Reading a minibinder's interface one design at a time

The target is a DRBM (double-stranded RNA-binding motif) domain-containing protein from the fungus Rhizoctonia solani, possibly just one domain of it. The site spans two strands, the loop between them and the start of a nearby helix.

Target sequence: MPSNNIWTLRIDPAKNNWLEKLNEWAQIFKTSVDWEVISSTNEDKQIVHSAIPTIRGIRMSDCTGYGSSKKAAKNDAAKKLSDQERLVRYN

Starting 65-residue minibinder: SREQELYIKNIIKKTRQLQGLRAKLAGAGGATARDIQEDIDDVEEHIRILTTQLTEAIMRAIAAQ

Here is the predicted structure of the unmutated complex.
């Protein structure tokens, strides 16, 4: 059986609120998510953001999120953190 | 050049978006106004980035001649 320490974010599908739920998880377990946000342009010269999360000193570049806004990029990363089972109960 | 034309097109699009957001802000209050202001800040940053990159692209084109 997988560890029961895994925390899966439970979102409202109508709101697609992965980032909000990630922040709630961080508050519950008294930790923080540090963000590295990089802004660049694509071939069509449109702005693209990437957001790389770091949790408790571990930089999780395989959970990098992308979006047309910084918030959207962080929201995408929050979904990946949950889908890839990178969030745990601390205690 | 094609690169320069894309930057100009996207700056114009963002400027129109910014004008629309500013009009919406004038009629808004409270939490809605804060959300609109965040969108304005993002669009202003995008215009700044695109303008800087357009300037750099122009300078590269001049230097290549």
């Amino acid at each position: 059986m997988p560890s029961n320490n895994i925390w899966t974010l439970r979102i409202d599908p109508a709101k697609n609120n992965w980032l909000e739920k990630l922040n709630e998880w961080a508050q519950i377990f008294k930790t923080s998510v540090d963000w590295e946000v990089i802004s660049s342009t694509n071939e069509d010269k449109q702005i693209v953001h990437s957001a790389i999360p770091t949790i408790r000193g571990i930089r999780m570049s395989d959970c990098t999120g992308y979006g047309s806004s910084k918030k959207a990029a962080k929201n995408d990363a929050a979904k990946k953190l949950s889908d890839q089972e990178r969030l745990v109960r601390y205690n | 050049s094609r690169e320069q034309e894309l930057y100009i097109k996207n700056i114009i699009k963002k400027t129109r978006q910014l004008q629309g957001l500013r009009a919406k802000l004038a009629g808004a209050g409270g939490a809605t106004a804060r959300d609109i202001q965040e969108d304005i800040d993002d669009v202003e940053e995008h215009i700044r980035i695109l303008t800087t990159q357009l300037t750099e692209a122009i300078m590269r084109a001049i230097a290549a001649q």

No binding was measured; all structures and outcomes here are computed.

At the start, the binder's first helix meets target D44 and K45 through E3, L6, Y7 and N10. On its second helix, H46, I49 and L50 rest against target I47, and E45 pairs with target K70. Mutations are always in the binder, and each design is compared with the parent sequence, the best one so far.

What do E3→P and L6→I together do to complex formation? Prediction: it is strongly disfavoured. No reliable bound arrangement emerges. In the parent sequence, E3 forms a salt bridge with target K45, and L6 lies against target D44 and K45. Proline removes the charge and isoleucine branches closer to the helix backbone, but their effects cannot be separated.

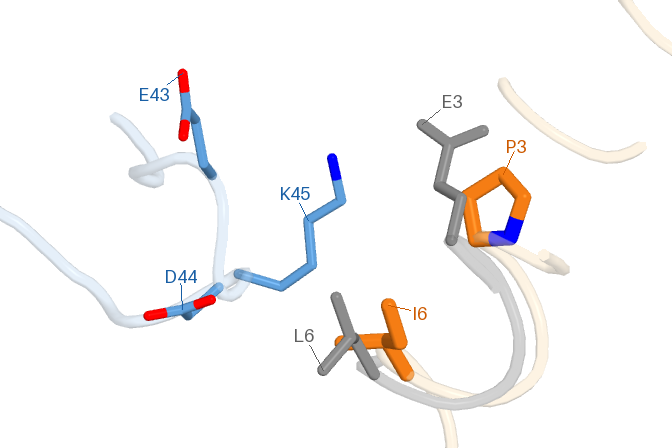
E3→P and L6→I by target E43, D44 and K45, with old side chains gray, new ones orange and target residues blue. Dashes in these pictures mark polar contacts in a single prediction; the text counts only contacts that most of the models share.

Does Q53→E, on the second helix, disrupt association with the target? Prediction: no, association is promoted. Glutamine only grazes target T41, whereas glutamate settles against it and makes a hydrogen bond, plausibly because a carboxylate is a stronger acceptor than an amide. Q53→E joins the parent sequence.

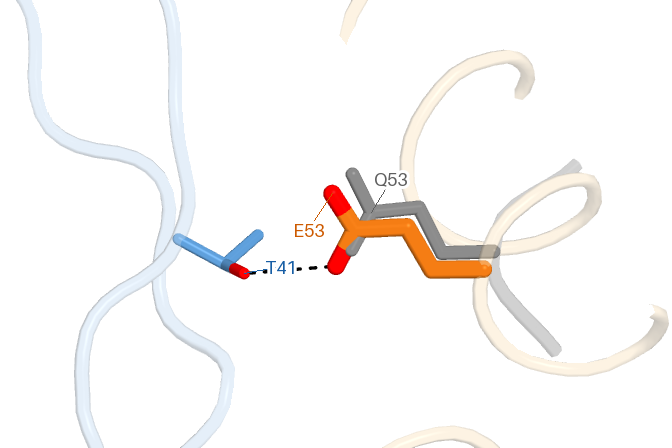
Q53→E beside target T41.

Suppose E3→D were present. Would this be a poorer binder? Prediction: no, about as good as before. Aspartate keeps both the packing and the salt bridge with target K45, whose flexible side chain can presumably accommodate a shorter acid. The parent sequence retains E3.

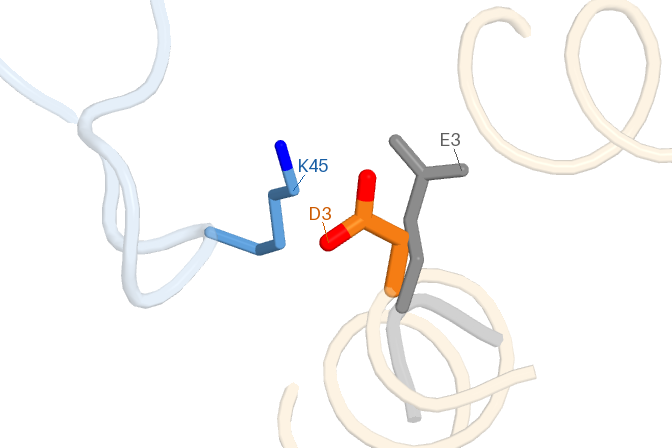
E3→D beside target K45.

Could H46→S with I49→L cost the binder some of its grip? Prediction: no, the grip tightens. Serine gives up histidine's hydrogen bond to target H49 but still touches target I47, while leucine reaches beyond I47 to target S39 and S40. Elsewhere, binder N10 gains contact with target Q46, binder K14 with target I47, and binder D39 forms a salt bridge with target K71. The helices may sit more closely, though neither mutation can be credited alone. Both are carried forward.

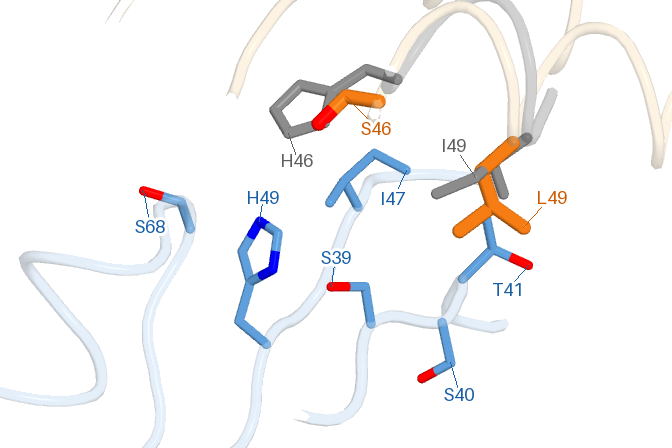
H46→S and I49→L near target S39, S40, I47 and H49.

Would the L50→Y variant bind more weakly than the parent sequence, or more strongly? Prediction: much more weakly, most likely. Leucine makes a hydrophobic contact with target I47, and with tyrosine the model finds no convincing complex. The ring may be too bulky for this space.

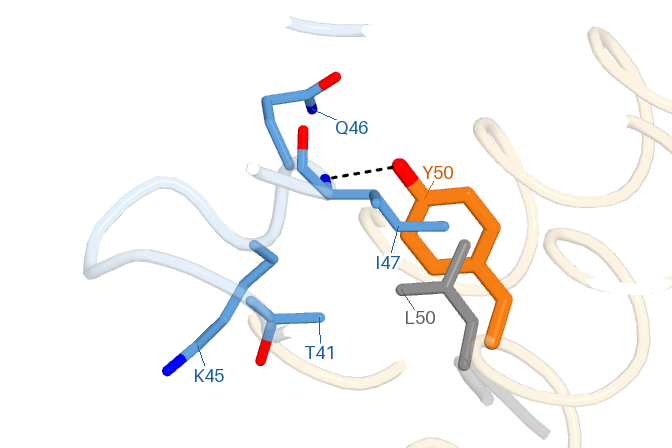
L50→Y near target T41, K45, Q46 and I47.

Predict the outcome of L50→F on complex formation. Prediction: it is strongly disfavoured. Again, leucine's contact with target I47 gives way to an uncertain placement of the binder. Phenylalanine has no hydroxyl, which points to the ring's size or shape as the shared problem.

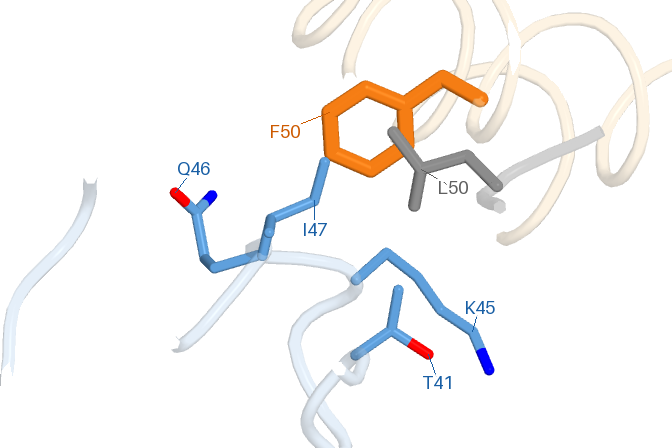
L50→F near target T41, K45, Q46 and I47.

Does E45→D disrupt the binder's association with the target? Prediction: no, association improves. Both acids form a salt bridge with target K70, so the contacts do not explain the gain. The shorter side chain might hold that pairing with less loss of freedom. The parent sequence takes on E45→D.

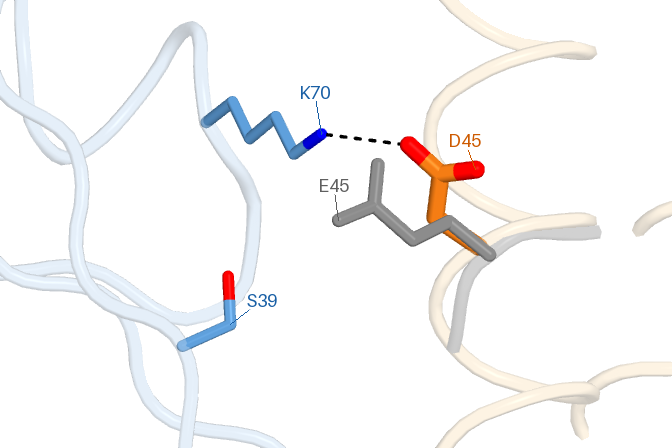
E45→D near target S39 and K70.

Suppose D39→G and L50→A were both present. Would binding be poorer? Prediction: yes, far poorer. No dependable complex is modelled. Glycine removes the acid paired with target K71 and tends to destabilise helices, while alanine offers target I47 much less surface than leucine. Either or both could be responsible.

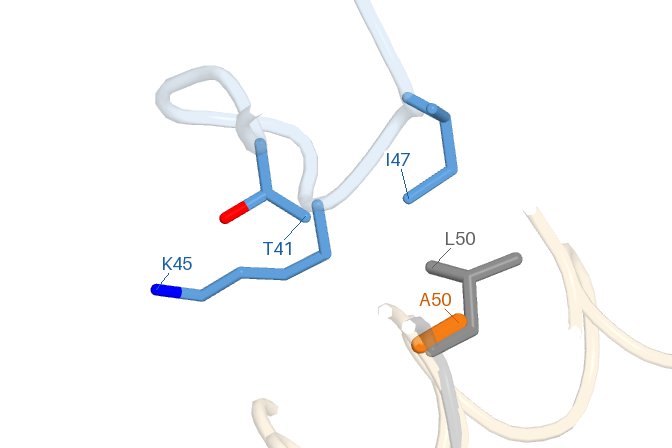
L50→A near target T41, K45 and I47.

Could S46→I cost the binder some of its hold? Prediction: yes, the hold loosens greatly. Isoleucine touches target I47 as serine does, but earlier in the helix, binder D35 and D42 lose hydrogen bonds to target K71 and K70 respectively, and binder D39 stops packing against K71. A bulky, branched side chain may prop the helix away from these lysines.

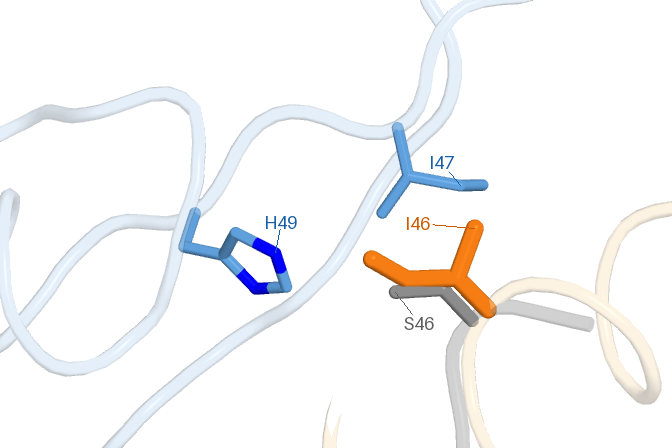
S46→I near target I47 and H49.

Would the Y7→F variant bind more weakly or more strongly? Prediction: more weakly, most likely. Either ring on the first helix lies against target K45, but with phenylalanine, binder E53 no longer packs against target T41. Tyrosine's hydroxyl may help organise this corner, although no direct hydrogen bond from it to the target is evident.

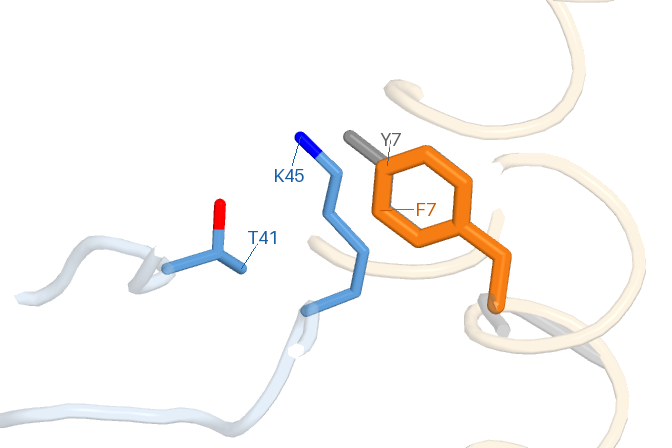
Y7→F near target T41 and K45.

What does Y7→M do to complex formation? Prediction: it is strongly disfavoured. Methionine still touches target K45, while binder D39 loses its packing on target K71 at the other end of the site. A flat ring may support the lysine's long side chain, and so position the binder, better than a flexible chain does.

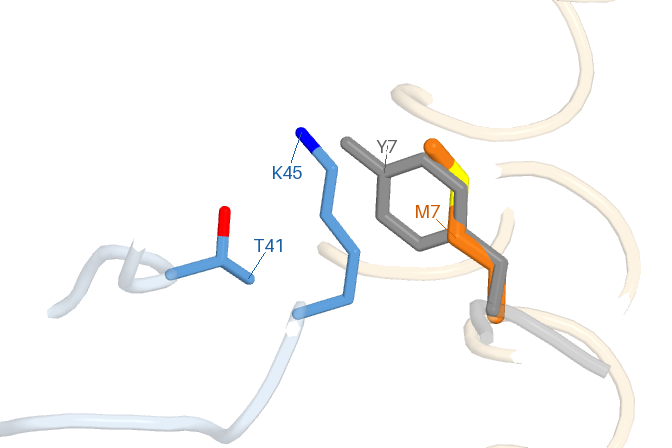
Y7→M near target T41 and K45.

Do D42→S and E53→I together disrupt association? Prediction: yes, severely. The model cannot place the binder with confidence. In the parent sequence, D42 rests on target K70 and hydrogen-bonds to its backbone, while E53 hydrogen-bonds to target T41. Serine is shorter than aspartate and isoleucine's side chain cannot hydrogen-bond, but the blame cannot be apportioned.

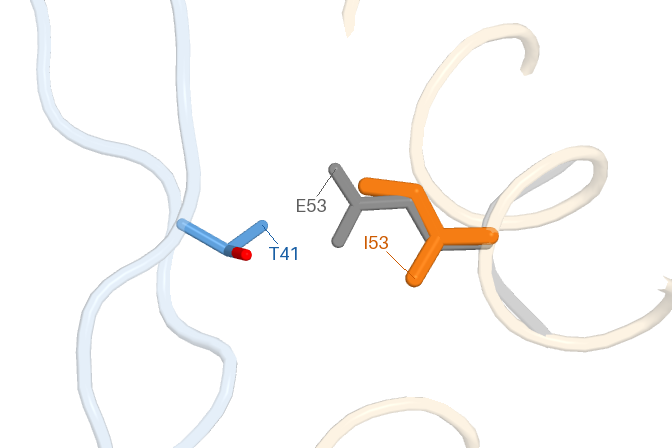
E53→I beside target T41, with the variant overlaid on the parent sequence's pose.

Suppose L50→T were present. Would this become a poorer binder? Prediction: yes, a much poorer one. Threonine scarcely reaches target I47. Binder E3 also loses its salt bridge to target K45, and binder D35 and E38 lose contacts with target K71. Together with the aromatic variants, this suggests that position 50 needs leucine's intermediate size and nonpolar shape.

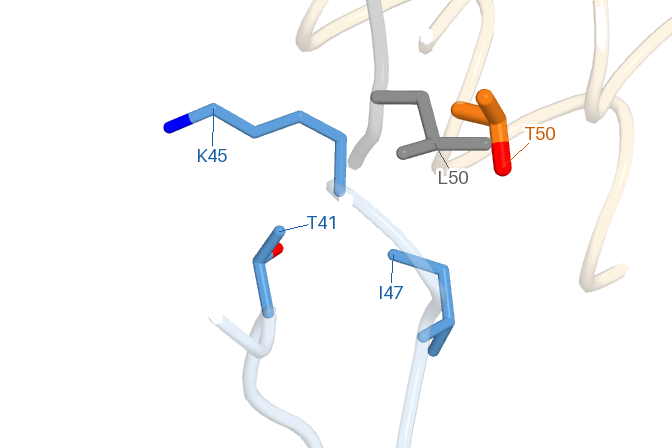
L50→T near target T41, K45 and I47.

Could E38→N cost the binder some of its grip? Prediction: yes, the grip loosens. Glutamate, on the second helix, lies along target K71 and forms a salt bridge with it. The shorter, neutral asparagine keeps no lasting target contact, and binder D35 and D39 also lose contacts with that lysine.

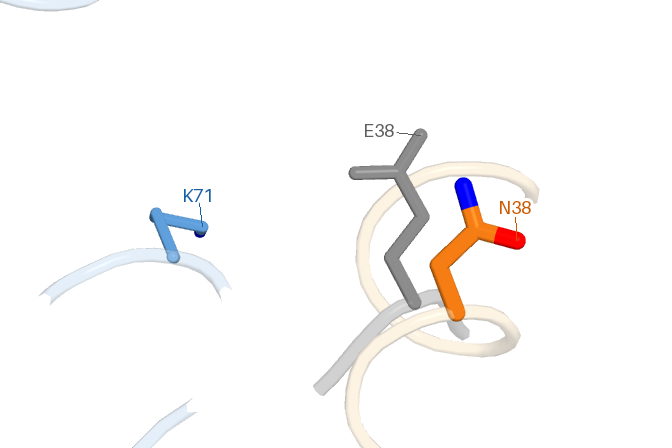
E38→N beside target K71.

Would the Y7→V variant bind more weakly or more strongly? Prediction: far more weakly, most likely. Valine still touches target K45, and binder E53 even gains a salt bridge to that lysine, so the contacts alone do not account for the decline. As with methionine, the missing ring is a plausible cause.

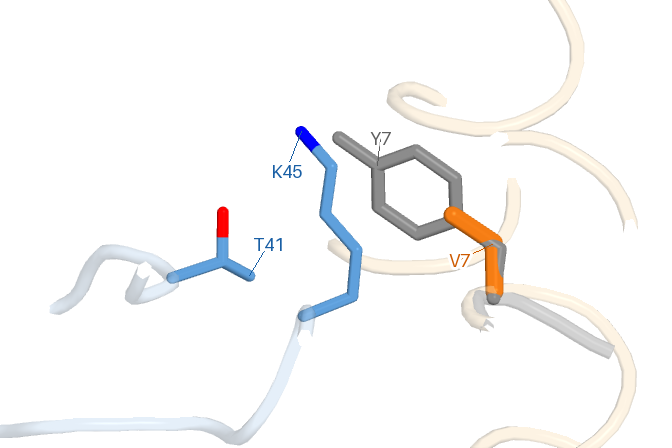
Y7→V near target T41 and K45.

Predict the outcome of E38→D on complex formation. Prediction: it is essentially unaffected. Aspartate only brushes target K71 and lacks glutamate's salt bridge. The contrast with the similarly sized asparagine suggests that negative charge near the lysine matters more than direct pairing. The parent sequence keeps E38.

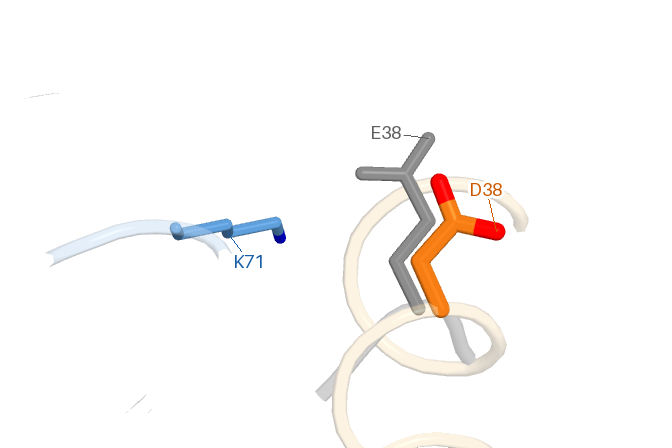
E38→D beside target K71.

Does D39→Y disrupt association with the target? Prediction: yes, association suffers. Aspartate's packing and salt bridge with target K71 are exchanged for a glancing contact with target S69. Binder D35 and E38 lose their hold on K71 too, suggesting that these neighbours secure the lysine as a group.

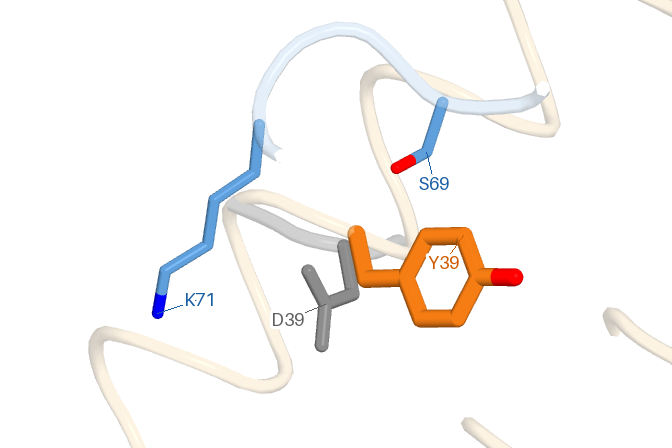
D39→Y near target S69 and K71.

Suppose N10→Y and L49→S were both present. Would the binder be poorer? Prediction: yes, far poorer. No trustworthy bound structure results. N10 hydrogen-bonds to the backbone of target D44 and K45, which a large ring is unlikely to reproduce. L49 covers target S39, S40 and I47, a span that serine probably cannot fill. This design does not show which matters more.

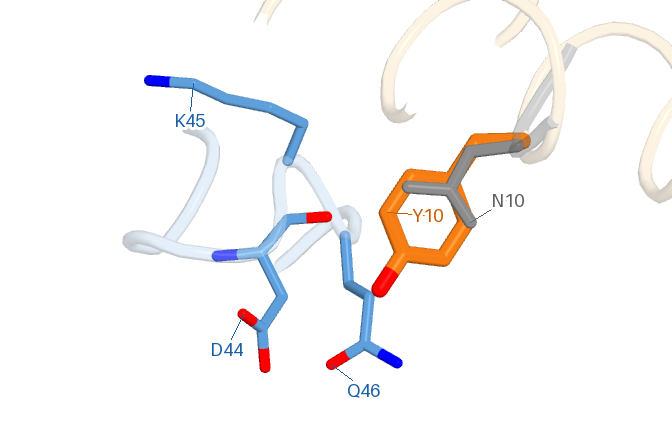
N10→Y near target D44, K45 and Q46, with the variant overlaid on the parent sequence's pose.

Could E53→S cost the binder some of its grip? Prediction: yes, it slackens. Glutamate's packing and hydrogen bond with target T41 disappear, and serine finds no steady partner. Since glutamine also does less well here, both reach and charge seem to count.

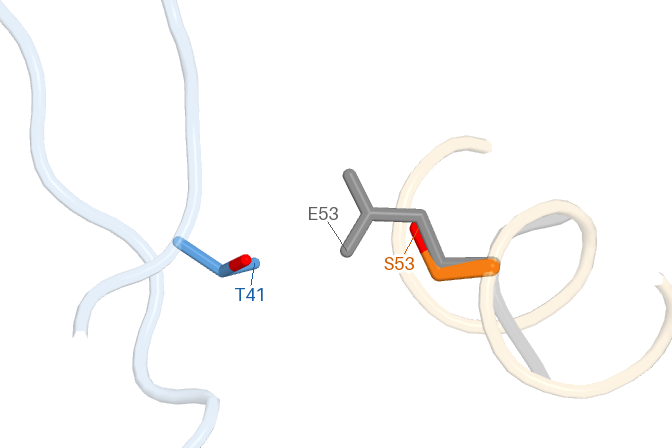
E53→S beside target T41.

The best design overall carries E45→D, H46→S, I49→L and Q53→E. It is predicted to bind far better than the starting design, with a confidently modelled interface.

Final sequence: SREQELYIKNIIKKTRQLQGLRAKLAGAGGATARDIQEDIDDVEDSIRLLTTELTEAIMRAIAAQ

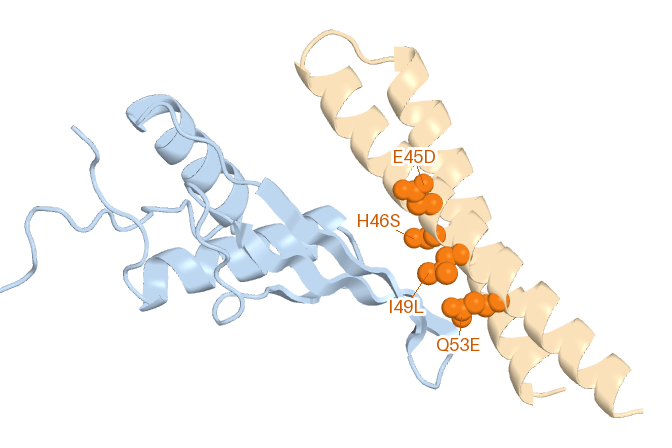
The final complex, with the target pale blue, the binder pale orange and side chains that differ from the start as orange spheres.

The predictions favour a binder with a closely fitted nonpolar centre on target I47 and acids on either side. At the centre, they favour leucine at binder position 50, along with small S46 and L49, a pair introduced together. Facing target K70 and K71, they favour an acidic stretch of the second helix: either acid at 38, aspartate at 39 and 45, and D42, which is tested only in combination. Target T41 is best served by glutamate at binder position 53. Along the target's D44 and K45, the favoured first helix has tyrosine at 7 and either acid at 3, with L6 and N10 retained but never tested alone.

The models argue against rings or threonine at binder position 50, isoleucine at 46, neutral replacements for the acids at 38, 39 and 53, and giving up the tyrosine at 7, especially for a side chain without a ring.